Biochemist: The target is a bacterial DUF2384 domain-containing protein: MKHKQPEPAATPPAHPEDEPGAFLAEDTAVLYGAADAVTRVKQGLALREFDVLREMLGLTVEDLATRVGISPATLSRRRREVDGGRLDPEHSDRLMRYARLYWQAVQLLGAHEDSARAWLKRPARALDGATPLDFADTEVGGREVETLIQRLEHGVYT

The starting minibinder is: SENEARVEGAFIAIDAFEAIIKLREEGGEDADKKIAEIKAEIEKLGEKYPYPSYKKIAKLVLAL

The two are predicted to dock like this:
């Protein structure tokens, strides 16, 4: 028996999200590549990431749970799991979409998080009176918000 | 408060950006005059909103 090597955990269950500096609390586009973000979403984000994003957006548990499509009761049960619980990939992907828009809005607004948070909840004429956050409830709407941010960052393409 | 003023200024600048984009897309009579009026107001408001969020977007507005 010669497998005494400390082998790489080929698919470490890894709960790096349980470490200080939760994944969504930092601008993942700056700190992590797209491939790493896809991997984390496929593995499922730690449930702590839901709480981090909720505080960043200034939402109630019920509001964010509704947007993600998970019941508050299910969240409560999963928090009591030994490892702190995880979101499945579909819920994790939705969290990632909101978090990406949050950091893009922060960058747009000169790193002023209160302005970004307020803007995401503000009806916009470019969105036919919907808020950016409401548009982000779908992937298509999220892409439209990203386009609006790019237009505001870089001006009109003419 | 300062925090409220930073939010207010940012929204004014964003609204101005969107208004100019709409005026250019629609064309319409007096679009150039209305755009110039928006730019003049945005430049004037720089003293009221001396914040990075306002200045960043106002600079883009003035370049439209």
């Amino acid at each position: 028996m010669k497998h005494k090597q400390p082998e790489p955990a080929a698919t470490p269950p890894a709960h790096p999200e349980d470490e200080p500096g939760a994944f969504l609390a930092e601008d993942t586009a700056v700190l992590y590549g797209a491939a790493d973000a896809v991997t984390r979403v496929k593995q499922g984000l730690a449930l702590r990431e839901f709480d981090v994003l909720r505080e960043m957006l200034g939402l109630t548990v019920e509001d964010l749970a509704t947007r993600v499509g998970i019941s508050p009761a299910t969240l409560s049960r999963r928090r009591r799991e030994v490892d702190g619980g995880r979101l499945d990939p579909e819920h994790s992907d939705r969290l990632m979409r909101y978090a990406r828009l949050y950091w893009q809005a922060v960058q747009l607004l000169g790193a002023h998080e209160d302005s970004a948070r307020a803007w995401l909840k503000r009806p916009a004429r470019a969105l036919d009176g919907a808020t950016p956050l409401d548009f982000a409830d779908t992937e298509v709407g999220g892409r439209e918000v990203e386009t609006l941010i790019q237009r505001l960052e870089h001006g009109v393409y003419t | 408060s300062e925090n409220e003023a930073r939010v207010e200024g940012a929204f004014i600048a964003i609204d101005a950006f969107e208004a100019i984009i709409k005026l250019r897309e629609e064309g319409g009579e007096d679009a150039d005059k209305k755009i110039a009026e928006i730019k003049a107001e945005i430049e004037k408001l720089g003293e009221k909103y001396p914040y990075p969020s306002y200045k960043k977007i106002a600079k883009l507005v003035l370049a439209l």

Structural biologist: Every structure and effect on binding here is computed, not measured.

Biochemist: Binder E18, in helix 1, only grazes target R125, A126 and L148. How does binding shift, if at all, with E18D?

Structural biologist: Predicted binding drops sharply, and no reliable pose emerges. Such marginal contacts don't explain it. The start remains the working design.

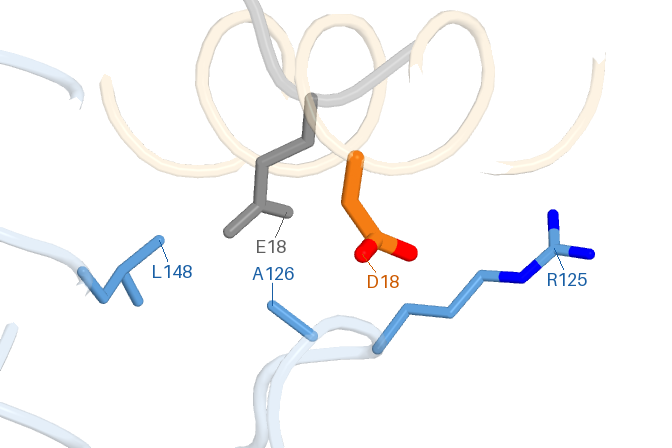
E18D near target R125, A126 and L148, with the old side chain gray, the new one orange and target residues blue. Only one of the repeated predictions is pictured each time, with dashes for its possible hydrogen bonds; the description keeps to bonds found in a majority of the models.

Biochemist: F11, also in helix 1, rests against target A118, W119 and R122. Claim: F11D is a better binder. Agree or disagree?

Structural biologist: Disagree; it is predicted to bind worse. Aspartate hydrogen-bonds to W119 and pairs with R122, but the pose moves and binder D15 loses its own salt bridge to R122. Polar contacts seem a poor substitute for the ring's packing.

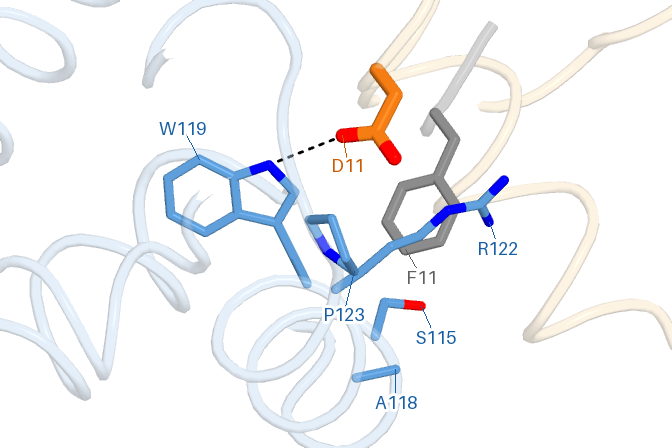
F11D with target A118, W119 and R122.

Biochemist: R6 leans on target H112. Does R6H make the binder stick better?

Structural biologist: No, predicted binding stays roughly where it was. Histidine touches H112 too, so arginine seems dispensable, though the working design keeps it.

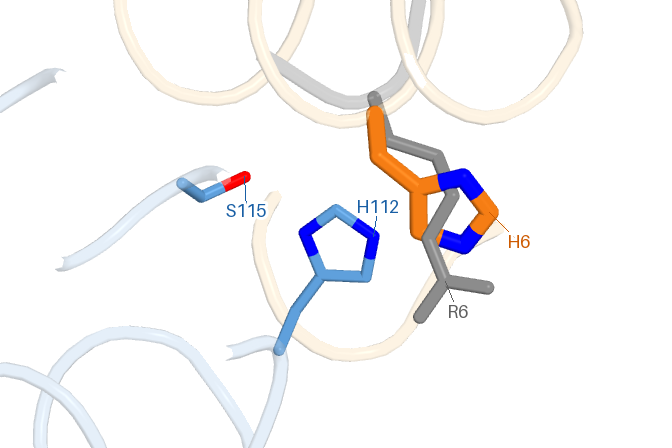
R6H with target H112 and S115.

Biochemist: From helix 1, F17 contacts target R151, L152 and G155. Would F17H lose grip?

Structural biologist: No, its modelled grip tightens, and F17H enters the working design. The smaller, more polar ring retains R151 and L152 but leaves G155. No new contact accounts for the gain.

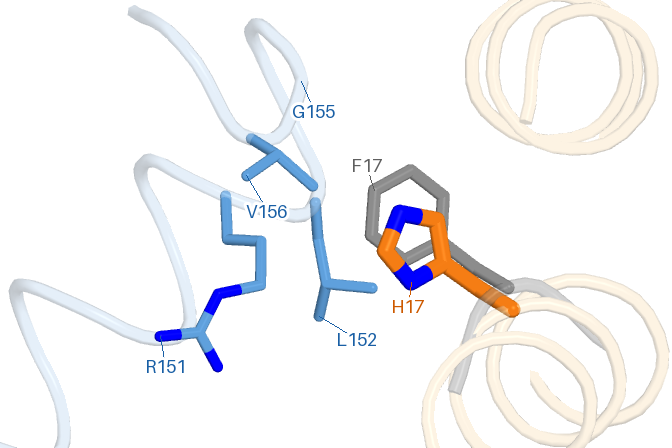
F17H with target R151, L152 and G155.

Biochemist: With H17 in place, E18 brushes target R125 and A126. Which way does E18D move binding now?

Structural biologist: Steeply downward in the prediction, again without a trustworthy pose. Keeping the charge is evidently not enough.

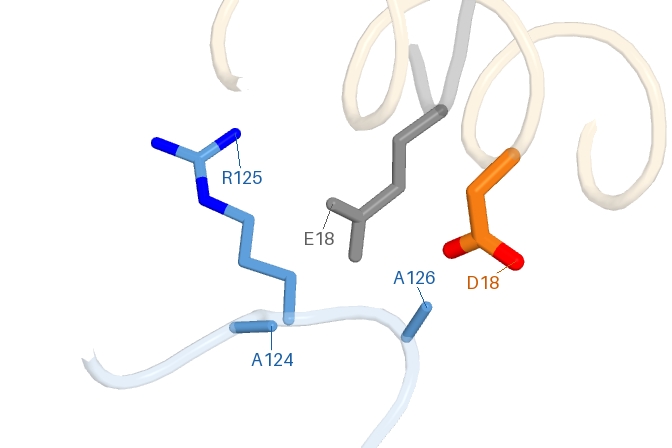
E18D with target A124, R125 and A126.

Biochemist: Claim: E18N, at that same lightly touching position, beats the working design. Agree?

Structural biologist: Disagree; it is predicted to bind far worse, with no dependable pose. Aspartate and asparagine share a short, forked shape that may sit badly here. E18 stays.

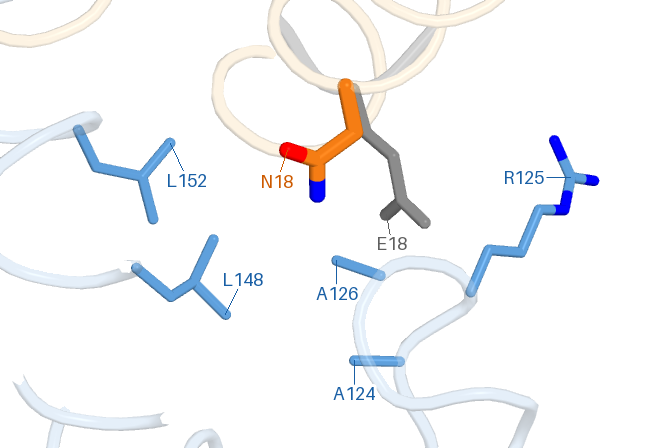
E18N overlaid on the earlier design's pose, near target R125, A126 and L148.

Biochemist: Further along helix 1, I21 lies against target V156. Does I21E help it stick?

Structural biologist: Yes, it improves predicted binding and is carried forward. Glutamate trades that hydrophobic contact for a salt bridge to target R151, a likely source of the gain.

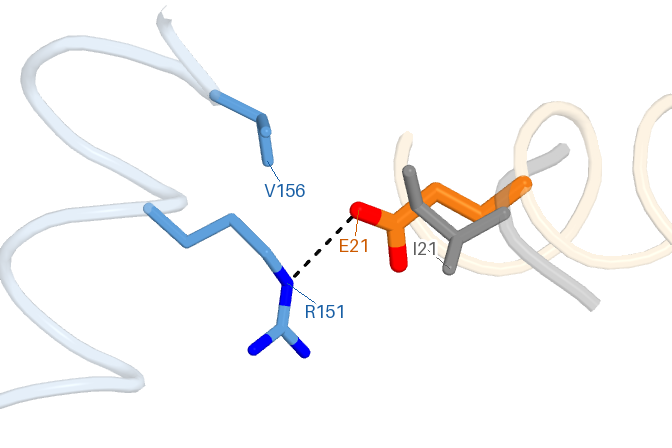
I21E with target R151 and V156.

Biochemist: E21 now pairs with target R151. Would E21L loosen the grip?

Structural biologist: Yes, drastically in the model, which finds no convincing pose. Leucine cannot form the salt bridge, but neither could the original isoleucine, so that is probably only part of the reason. We keep E21.

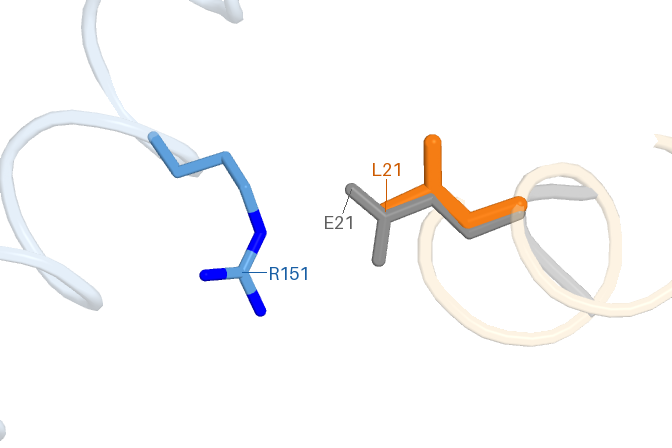
E21L overlaid on the earlier design's pose, beside target R151.

Biochemist: In helix 3, L60 touches target L152, H154 and G155. How does binding respond to L60T?

Structural biologist: It shifts upward in the prediction, so T60 joins H17 and E21 in the working design. Threonine packs against target L152, E153 and H154 and hydrogen-bonds to the backbone of the first two. Binder H17 also gains a hydrogen bond to the target's R151 backbone. A smaller side chain may let this region seat better.

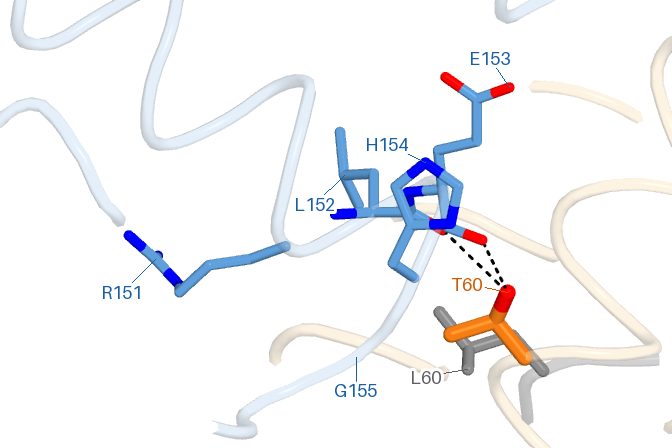
L60T with target residues R151 through G155.

Biochemist: Back to F11, against target A118, W119 and R122. Claim: F11N binds better. Agree?

Structural biologist: Disagree; predicted binding weakens. Asparagine hydrogen-bonds to W119 but loses the ring's packing, while binder N3 loses its hydrogen bonds and D15 its salt bridge. The patch seems to want a large nonpolar group.

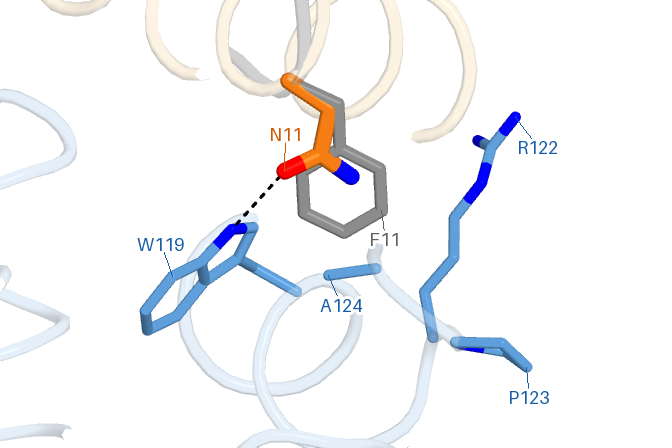
F11N with target W119 and R122, the old binder overlaid on the new pose.

Biochemist: Does F11Y, on that same patch, make it stick better?

Structural biologist: No, it makes computed binding worse. Tyrosine still packs against target W119 and R122 and hydrogen-bonds to the backbone of S115 and W119, but the A118 contact goes, as does binder N3's hold on target D114. Accommodating the hydroxyl may nudge helix 1. F11 stays.

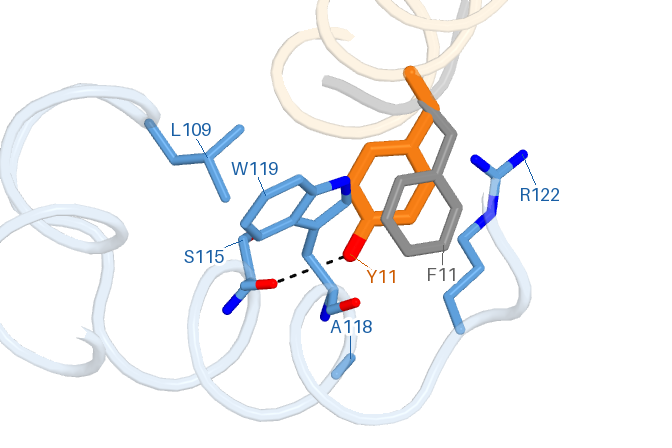
F11Y with target S115, A118, W119 and R122.

Biochemist: Near the start of helix 1, N3 hydrogen-bonds to target H112 and D114. Would N3Y lose grip?

Structural biologist: Yes, its predicted grip loosens greatly, so we retain N3. Tyrosine touches D114 but makes neither hydrogen bond, suggesting that a compact polar side chain suits this spot.

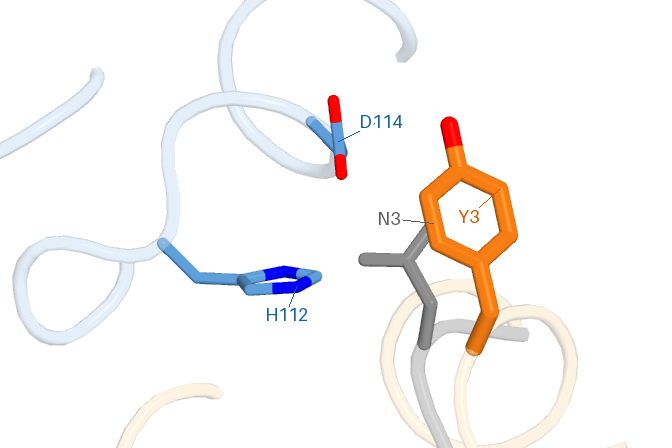
N3Y with target H112 and D114.

Biochemist: H17 contacts target R151 and L152 and hydrogen-bonds to the R151 backbone. How does the reversion H17F shift binding?

Structural biologist: It barely shifts in the prediction. Phenylalanine touches both residues without the hydrogen bond. H17 stays, but its earlier advantage apparently depends on the surrounding sequence.

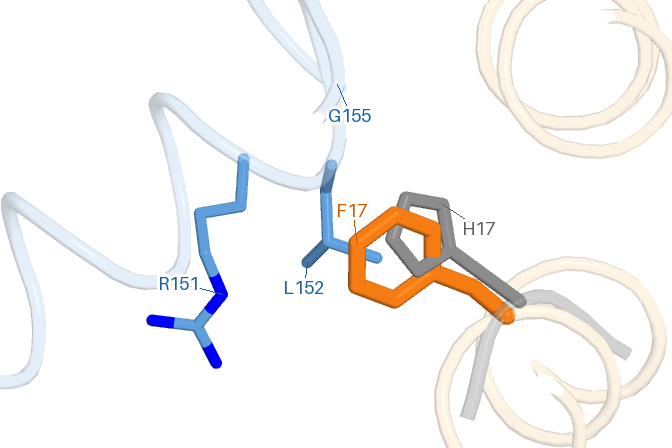
H17F with target R151, L152 and G155.

Biochemist: T60 sits against target L152, E153 and H154, with two hydrogen bonds to their backbone. Claim: T60V is better. Agree?

Structural biologist: Disagree; it is predicted to be about equal, and T60 remains. Valine packs against E153 and H154 with no hydrogen bonds, so the compact branched shape it shares with threonine probably matters more than the hydroxyl.

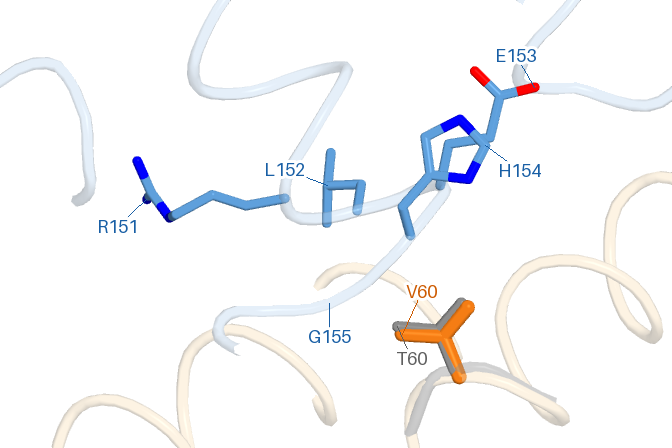
T60V with target L152, E153 and H154.

Biochemist: K22, in helix 1, has no consistent contact with the target. Does K22P improve sticking?

Structural biologist: No, modelled binding is essentially unchanged, and lysine stays. Proline makes no lasting contact either. It usually disrupts helices, so this tolerance may reflect a position at the interface's margin.

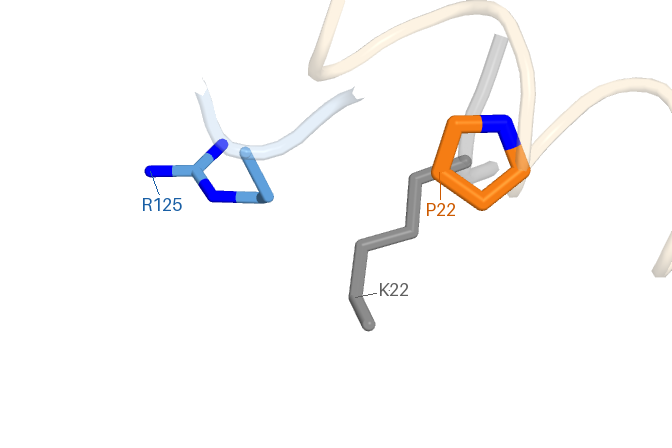
K22P near target R125.

Biochemist: I57, in helix 3, packs against target L108. Would I57F weaken the grip?

Structural biologist: Yes, the predicted grip slackens, so I57 stays. Phenylalanine reaches both L108 and L109, but binder I14 loses target W119 and H17 loses target R151. Extra bulk on helix 3 may lever helix 1 away.

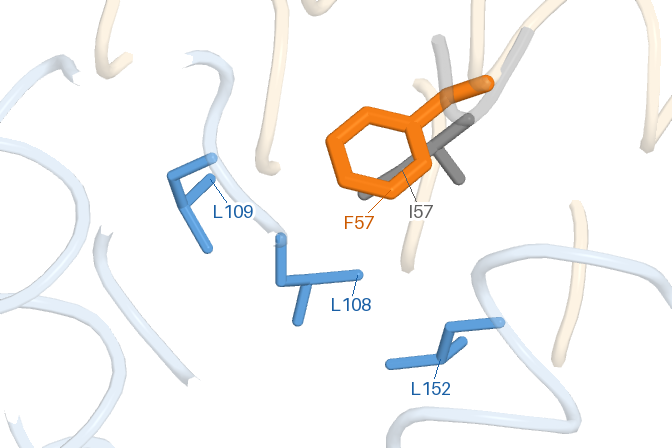
I57F with target L108, L109 and L152.

Biochemist: E18 skims target A124, R125 and A126. What shift comes with E18S?

Structural biologist: Hardly any is predicted, and E18 stays. Serine likewise just grazes R125 and A126. In this background, neither charge nor length seems necessary, so the trouble with aspartate and asparagine may lie in their shape, though the contacts can't confirm that.

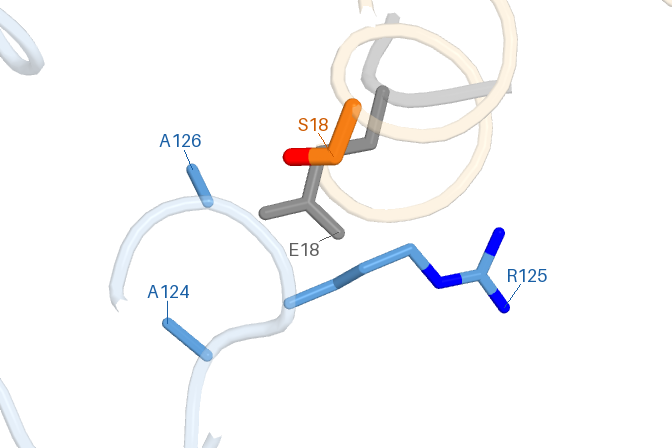
E18S with target A124, R125 and A126.

Biochemist: Which design is best overall?

Structural biologist: F17H+I21E+L60T, which has a confidently modelled interface and is predicted to bind far better than the start: SENEARVEGAFIAIDAHEAIEKLREEGGEDADKKIAEIKAEIEKLGEKYPYPSYKKIAKTVLAL

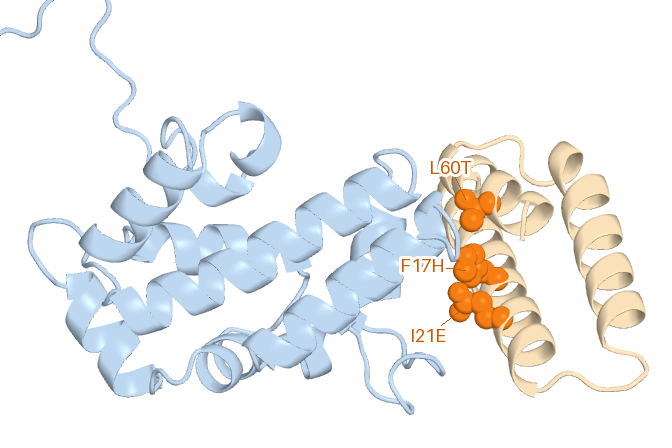
The final complex, with the target pale blue, the binder pale orange and the mutated side chains as orange spheres.

Biochemist: So what does this target want from a binder?

Structural biologist: Along helix 1, the predictions favor asparagine at 3, hydrogen-bonding to target H112 and D114, and phenylalanine at 11, covering target A118, W119 and R122. They favor glutamate at 21, paired with target R151, and accept either histidine or phenylalanine at 17 once E21 and T60 are present. On helix 3, they favor isoleucine over phenylalanine at 57, against target L108, and a small branched residue at 60, threonine or valine, beside target E153 and H154.

Binder V7 and I14 add hydrophobic packing, while D15 and K56 form salt bridges with target R122 and E153 respectively, though none of these four is varied. Positions 6 and 22 tolerate the one mutation each receives.

The predictions argue against tyrosine at 3, aspartate, asparagine or tyrosine at 11, leucine at 21, and aspartate or asparagine at 18, even though that position scarcely meets the target. A new hydrogen bond or extra contact can be a poor bargain when it disturbs those already in place.